Substitutions in a nanobody designed against an excisionase-family DNA-binding protein

The target is an excisionase-family DNA-binding domain protein from Flavobacteriaceae, possibly one domain of it: MSSKIQVQRICEYCKEEFTAKKTTTKYCSHKCNSRHYKEKVKQAKISKSNEETTHKITLEVEKLNVLEFLTPKQVSVLLSCSIKTVYRNIKKGNIKAINFGERTIRVKRSDIDDLFKM

The starting nanobody, numbered sequentially along its chain, is: QVQLQESGGGLVQAGGSLRLSCAVSGSISRPLAMGWYRQAPGKQREFVASIRGYGLTTYRDSVKGRFTISRDNAKNTVYLQMNSLKPEDTAVYYCNALFVDHDGDFRRYIYWGQGTQVTVSS

The two are predicted to dock like this:
Amino acid sequence: MSSKIQVQRICEYCKEEFTAKKTTTKYCSHKCNSRHYKEKVKQAKISKSNEETTHKITLEVEKLNVLEFLTPKQVSVLLSCSIKTVYRNIKKGNIKAINFGERTIRVKRSDIDDLFKM
Amino acid sequence: QVQLQESGGGLVQAGGSLRLSCAVSGSISRPLAMGWYRQAPGKQREFVASIRGYGLTTYRDSVKGRFTISRDNAKNTVYLQMNSLKPEDTAVYYCNALFVDHDGDFRRYIYWGQGTQVTVSS
């Protein structure tokens, strides 16, 4: 005499109720199983790519932390703005520029750090 | 108008964890930096953590290794994951956000939330 074991479960992908032969069955079909796996793999790849990009940028920004004087380009990186915006604000007097001679313009790092005091 | 709203506070036993959230609304632009501060009864408000461009983070020494600040740019939200909580972490936690008007007068604008209570029992 064969035994029928039937339990009601909710598919982890499509969220529909279905009848399963085991209390541990996660998906209503092989299709939902495959789709869920592919979605998980896709999301893991996206997450890893985003983390790698963020880490690379963070390392470059941390290298700027040891410089006492910054170029206008380096200021634009720290302020997350265009270099044109930096030059415009230097021209307006909103960012103090220090001329080291021969058109070498620098910005004191402490002046930029002061913008981040909260 | 810019508004900051903290959430996720509560009562937790020592050694436990909490995750605070701070959502920024009413802003046209992304904050240049966001941070968390706390104030215990009878004490001055003190810095806890901050995050700025490219995910650069800074922590108060007493929370390093236990607290993690993070940001979800799509939701304009900053988080504070607090692990291994101690009774001395009991405080009202405030978030803030820093904006700079690059296109105008280059002034700093700092907005504060209303705070969320964190209580760590022994």

Every structure and binding outcome here comes from prediction, with nothing measured.

The first step combines A33E, R52Y and D105P, and is predicted to bind far worse than the start. Binder Ala33 in CDR1 and Arg52 in CDR2 both rest against target Phe116, while Asp105 in CDR3 only grazes target Asn94. The variant has no reliable pose. A carboxylate beside the phenyl ring may be costly, but the three effects cannot be separated.

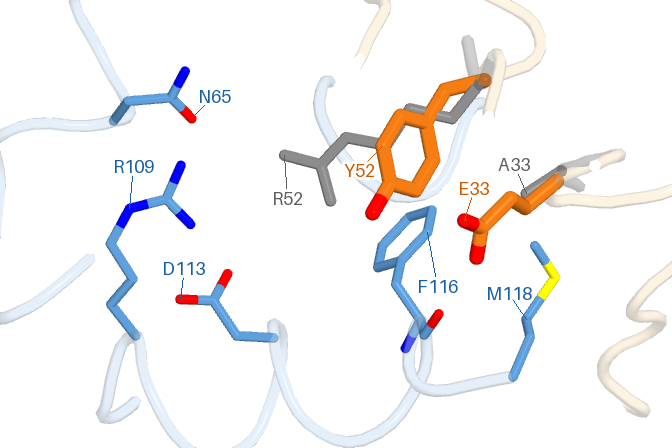
R52Y and A33E are overlaid on the earlier pose near target Asp113, Phe116 and Met118, with old side chains gray, new ones orange and target residues blue. Only one of the repeated predictions is pictured each time, with dashes for its possible hydrogen bonds; only those that persist from model to model count as bonds in the text.

With R52K and R108V, the nanobody is predicted to bind far worse. Binder Arg108 in CDR3 lies against target Leu115 and hydrogen-bonds to the backbone of Leu115 and Lys117. Valine cannot make those side-chain bonds, which may explain why no convincing complex forms, although Arg52 changes too.

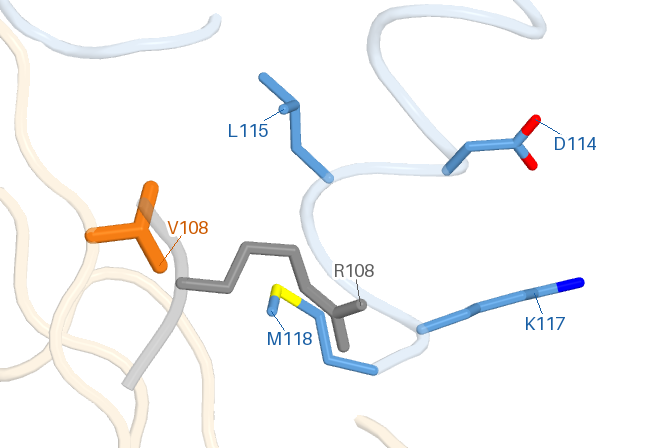
R108V is shown with target Asp114, Leu115, Lys117 and Met118.

G35P with F106L is predicted to bind worse, and its placement is uncertain. Binder Gly35 in CDR1 hardly reaches target Met118, but Phe106 in CDR3 sits among target Leu79, Asn89, Asn94, Ile95 and Leu115. Leucine may underfill that site, and proline may strain the strand at 35.

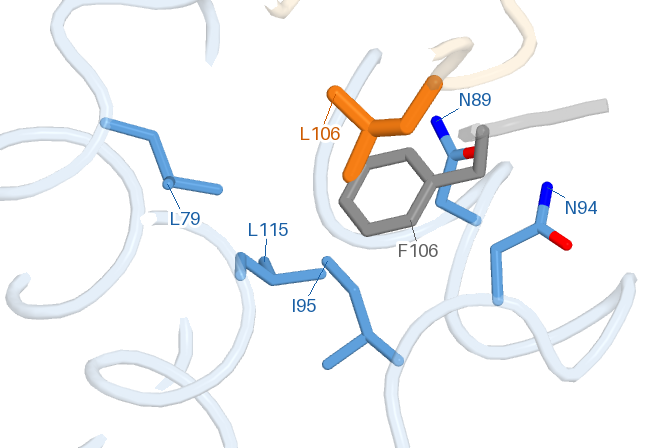
F106L is shown with target Leu79, Asn89, Asn94, Ile95 and Leu115.

The next step, Y54F with H102P, is predicted to bind worse. Binder Tyr54 in CDR2 touches target Ile57, Val61 and Val77 and bonds through its backbone to Thr58, all of which phenylalanine could in principle do. Binder His102 in CDR3 meets target Cys81 and Thr85, with backbone hydrogen bonds to Arg88 and Asn89. Proline could disturb that backbone, though no dependable pose is available to confirm it.

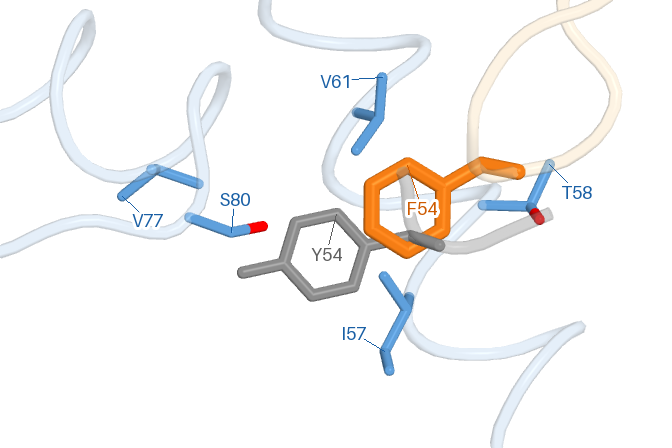
Y54F is shown with target Ile57, Thr58, Val61 and Val77.

Together, L32I, G55A and L98Y are predicted to bind far worse. Binder Leu32 in CDR1 contacts target Leu79 and Phe116, Leu98 in CDR3 contacts Phe116 and Met118, and Gly55 in CDR2 brushes Thr58. Reshaping two neighbors of target Phe116 may spoil a close fit, but the resulting model is too uncertain to say.

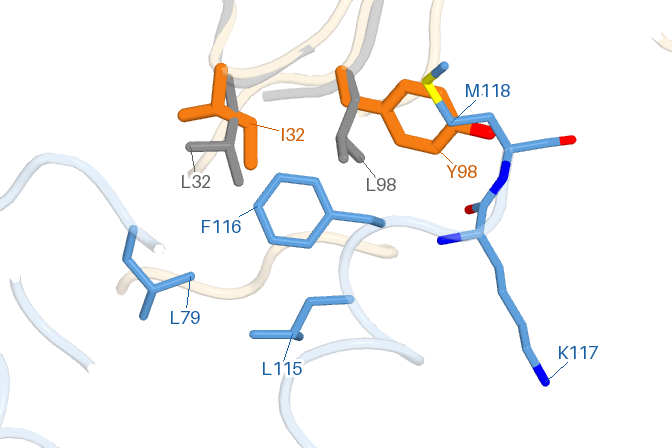
L98Y and L32I are overlaid on the earlier pose near target Leu79, Phe116 and Met118.

Pairing Y54L with F106Q gives a design predicted to bind far worse, with no settled pose. The binder gives up one ring beside target Val61 and another beside Ile95 and Leu115. Polar glutamine seems a poor match for the latter two residues.

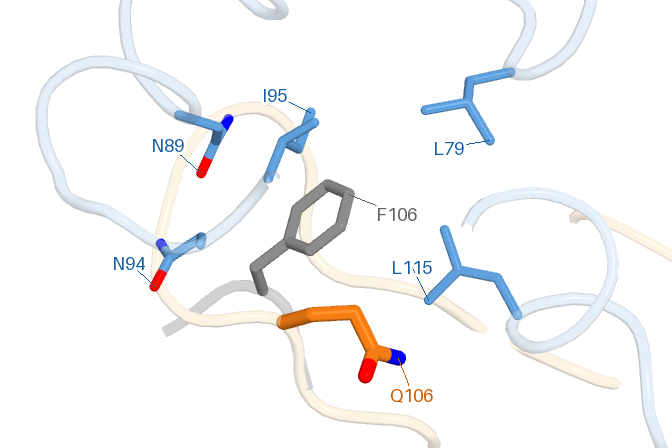
F106Q is overlaid on the earlier pose near target Leu79, Ile95 and Leu115.

Y54R, G104T and F106G are predicted to bind far worse. Binder Gly104 in CDR3 only skims target Lys92 and Asn94, so the larger losses probably lie elsewhere: arginine brings charge to the hydrophobic patch facing 54, and glycine empties the site at 106. No reliable complex emerges.

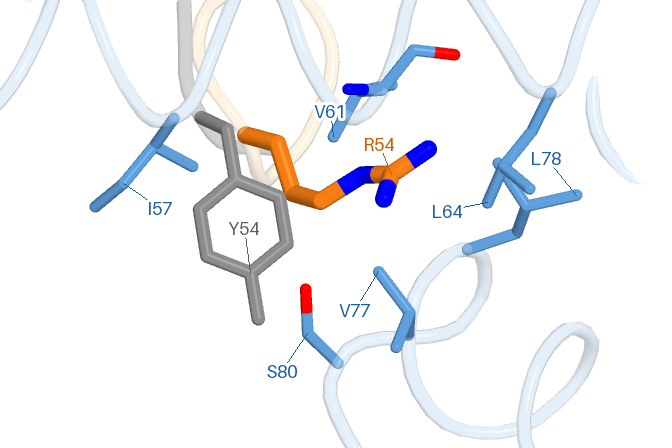
Y54R is overlaid on the earlier pose near target Ile57, Val61 and Val77.

The step making L32F and G53W is predicted to bind better and becomes the running best. Binder Phe32 keeps leucine's contacts with target Leu79 and Phe116. In CDR2, Gly53 only grazed target Ser80, whereas Trp53 lies against Ile57, Val61 and Leu78 and hydrogen-bonds to the Leu78 backbone. An indole offers both a broad nonpolar face and an NH donor, making it the likelier contributor, though it is not tested alone. The pose shifts: binder Arg52 leaves target Phe116 for the Asp113 backbone, and Tyr54 leaves Ile57 and bonds to Asn65 and Asp113.

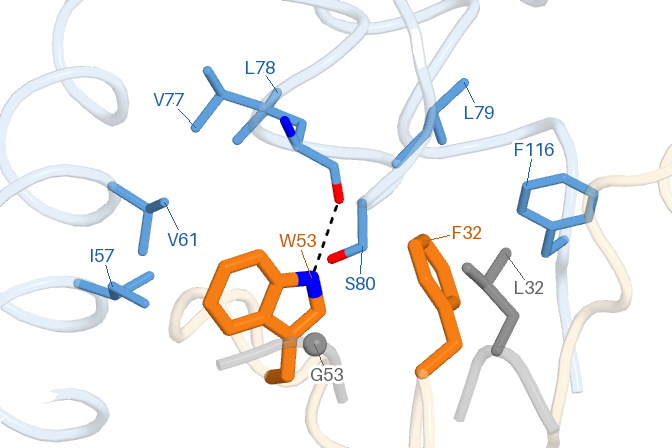
L32F and G53W are shown with target Ile57, Val61, Leu78, Leu79 and Phe116.

On this new background, A33I with Y54F is predicted to bind far worse and cannot be placed with confidence. Binder Ala33 now touches target Met118, and Tyr54 contacts Val61, Leu78 and Arg109. Removing the hydroxyl would forfeit the hydrogen bond to target Asp113, which may matter in this pose.

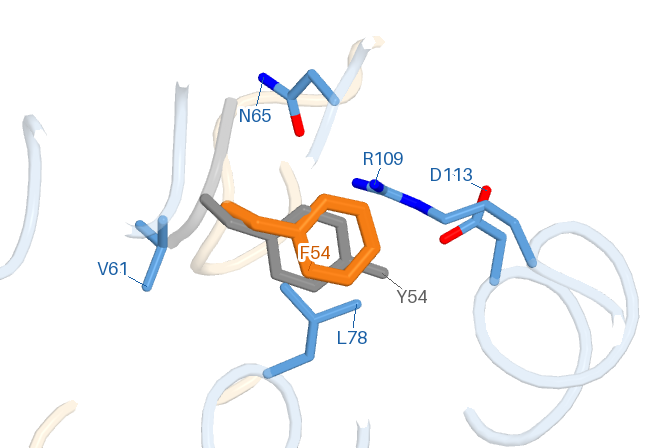
Y54F is overlaid on the earlier pose near target Val61, Arg109 and Asp113.

R52K with D105P is predicted to bind about as well as the running best, which stays in place. Binder Lys52 preserves arginine's hydrogen bond to the target Asp113 backbone. Pro105 drops the salt bridge that Asp105 makes with target Lys92, suggesting that this pairing is dispensable here.

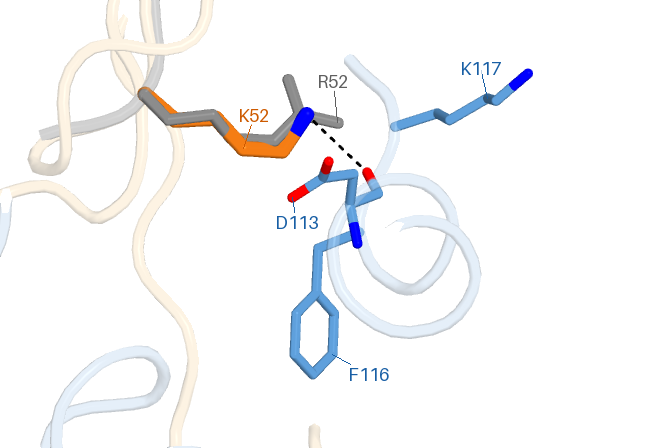
R52K is shown with target Asp113, Phe116 and Lys117.

Combining R30L, R52L and D105Q yields a nanobody predicted to bind far worse, without a credible pose. Binder Arg30 in CDR1 is only marginally in contact with target Ser80, and losing the Asp105 salt bridge was just tolerated. Suspicion therefore falls on Leu52, whose side chain cannot donate a hydrogen bond to the target Asp113 backbone.

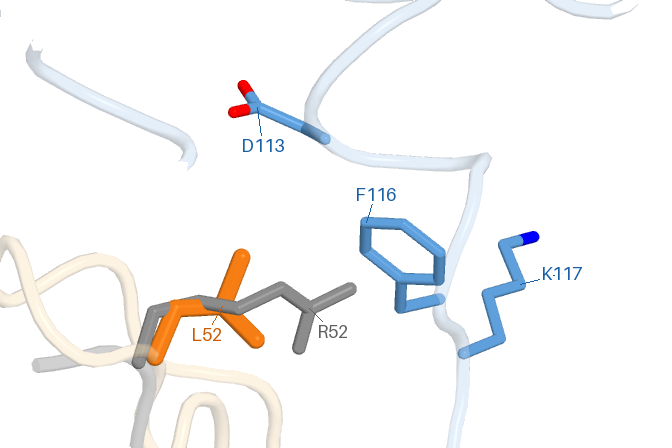
R52L is overlaid on the earlier pose near target Asp113, Phe116 and Lys117.

G35M, W53L and F106I are predicted to bind far worse, leaving the placement unresolved. Leucine at binder 53 cannot bond to the target Leu78 backbone, and isoleucine at 106 replaces a ring that now touches target Leu79, Cys81, Thr85, Asn89 and Phe116. Hydrophobicity alone may not be enough at these sites, though methionine could also crowd position 35 near target Met118.

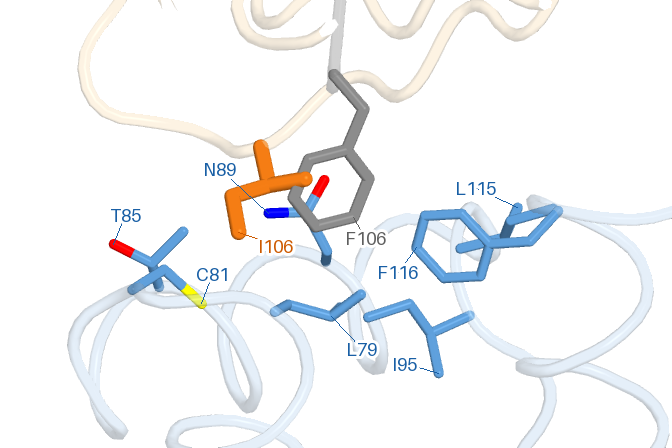
F106I is shown with target Leu79, Cys81, Thr85, Asn89 and Phe116.

The next variant carries A33L, R52F and V100G and is predicted to bind far worse. It enlarges binder 33 beside target Met118, removes the donor at 52, and strips away the CDR3 valine that touches target Phe116. With no trustworthy pose, any of these could be responsible.

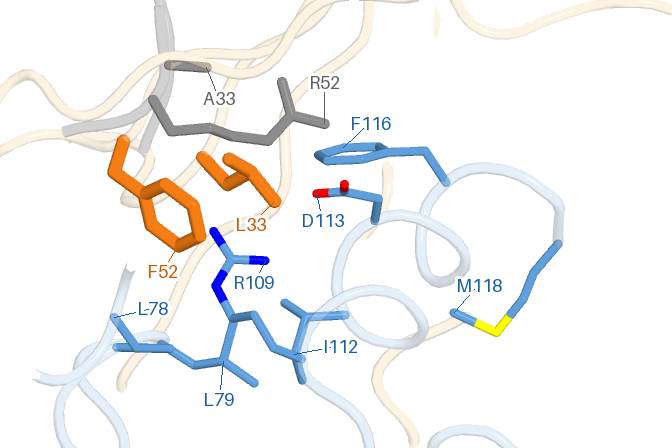
R52F and A33L are overlaid on the earlier pose near target Asp113, Phe116 and Met118.

F32I, L98Q and G104D together are predicted to bind worse. Binder Ile32 keeps target Phe116 but loses Leu79, and Gln98 only grazes Phe116 and Met118, where leucine fitted closely. Asp104 finds no lasting partner. Binder Asp103 gains a salt bridge to target Arg88, apparently too little to offset the thinner hydrophobic packing.

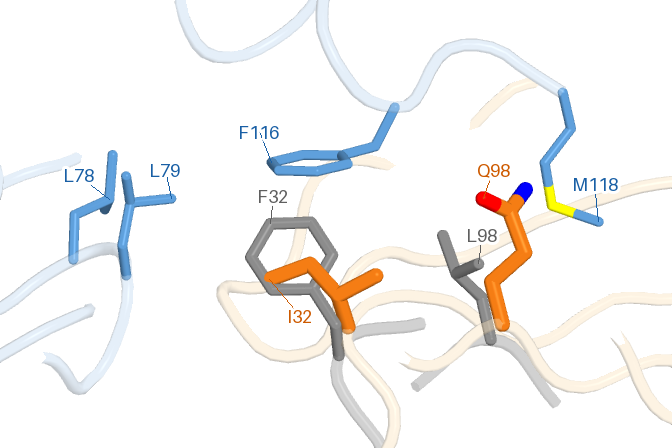
F32I and L98Q are shown with target Leu79, Phe116 and Met118.

With A33I and H102Y, the design is predicted to bind better, and both substitutions enter the running best. Binder Ile33 reaches target Phe116 as well as Met118. Tyr102 keeps histidine's hydrogen bond to the target Leu79 backbone and its Cys81 contact, gives up Ser80, and adds packing against Leu79, Thr85 and Phe116. The larger side chains plausibly fill the hydrophobic surface more fully, even though binder Leu98 loses target Phe116. A33I is thus not harmful in every setting.

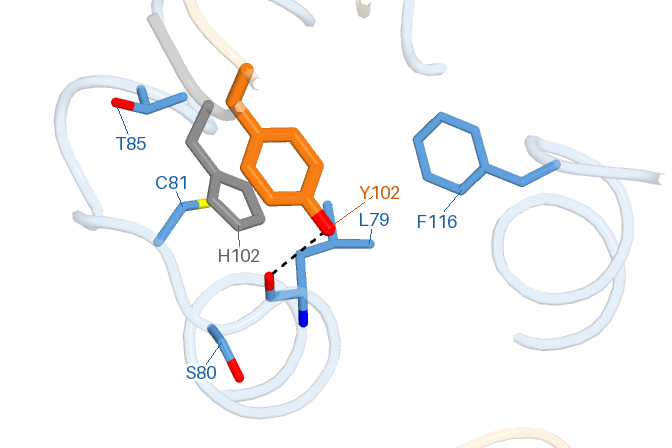
H102Y is shown with target Leu79, Ser80, Cys81, Thr85 and Phe116.

I33L, Y102H and D105G are predicted to bind far worse. Binder Leu33 holds only target Met118, while His102 retains the Leu79 backbone bond but packs against Cys81 alone. Gly105 loses the salt bridge to target Lys92. Both 33 and 102 let go of target Phe116, which supports the preceding interpretation without separating their contributions.

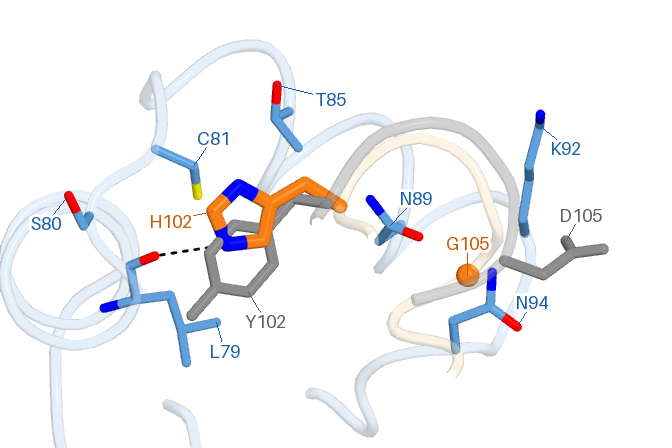
Y102H and D105G are shown with target Leu79, Cys81, Thr85 and Lys92.

The step combining F32L, Y54F and F99L is predicted to bind better and replaces the running best. Binder Leu32 still meets target Leu79 and Phe116, and position 99 in CDR3 has no steady target contact before or after. The pose shifts again. Binder Phe54 keeps target Val61, trades its bonds to Asn65 and Asp113 for a backbone bond to Thr58, and reaches Phe116, as do Arg52 and Leu98. Y54F appeared in two earlier setbacks, so its effect seems to depend on the accompanying residues and the pose.

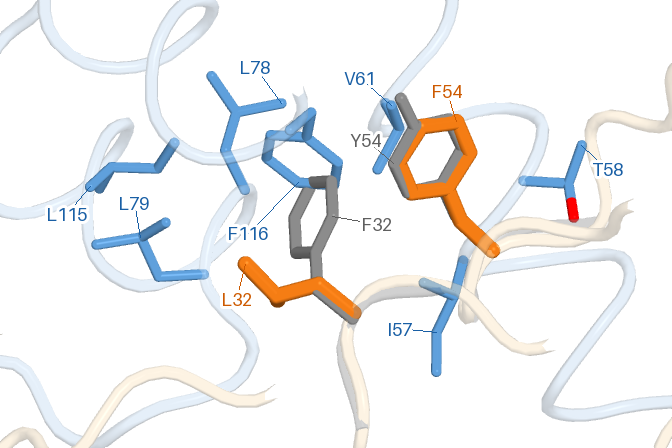
Y54F and F32L are shown with the old binder overlaid on the new pose, near target Thr58, Val61, Leu79 and Phe116.

L32K, Y102K and D103Y are predicted to bind far worse and give no reliable pose. Both binder lysines bring charge to positions that pack against target Leu79, and tyrosine at 103 removes the salt bridge to target Arg88. Each is a plausible penalty.

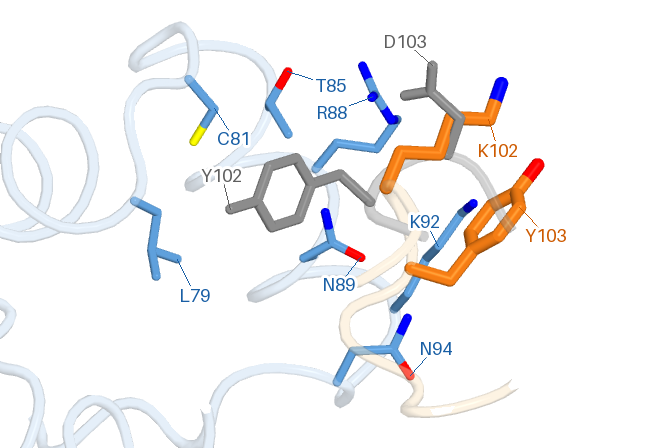
Y102K and D103Y are overlaid on the earlier pose near target Leu79, Cys81, Thr85 and Arg88.

The best design overall carries A33I, G53W, Y54F, F99L and H102Y. It is predicted to bind far better than the start, with moderate confidence in its interface: QVQLQESGGGLVQAGGSLRLSCAVSGSISRPLIMGWYRQAPGKQREFVASIRWFGLTTYRDSVKGRFTISRDNAKNTVYLQMNSLKPEDTAVYYCNALLVDYDGDFRRYIYWGQGTQVTVSS

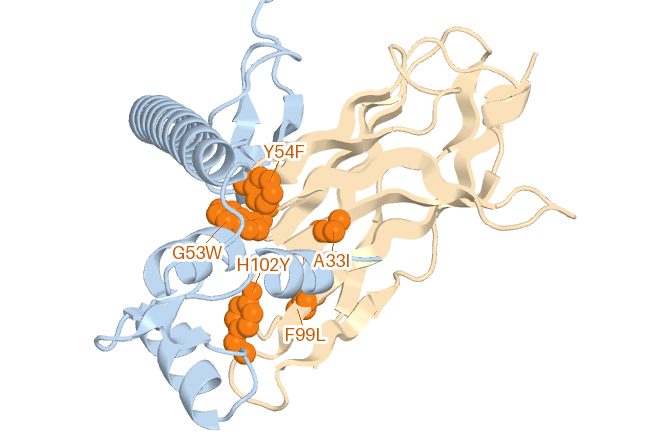
The whole final complex is shown with the target pale blue, the binder pale orange and side chains that differ from the start as orange spheres.

The predictions favor close hydrophobic coverage of target Leu79, Phe116 and Met118, supplied by leucine or phenylalanine at binder 32, isoleucine at 33 and leucine at 98. They also favor aromatic residues around this center: Trp53 against target Ile57 and Leu78, Phe54 or, depending on pose, Tyr54 against Val61, Tyr102 against Leu79, Cys81 and Thr85, and Phe106 against Ile95 and Leu115.

Polar contacts complete the modelled interface. Binder Trp53, Tyr102 and Arg108 hydrogen-bond to the target backbone at Leu78, Leu79 and Lys117, respectively, and Asp103 pairs with target Arg88. Binder 52 fares best as arginine or, in one setting, lysine, while 105 appears more forgiving.

The predictions disfavor charged or polar side chains at binder 32, 33 and 98, nonaromatic replacements at 53, 54, 102 and 106, and hydrophobic ones at 52 and 108. Because every step changes several residues, these preferences are inferred from combinations.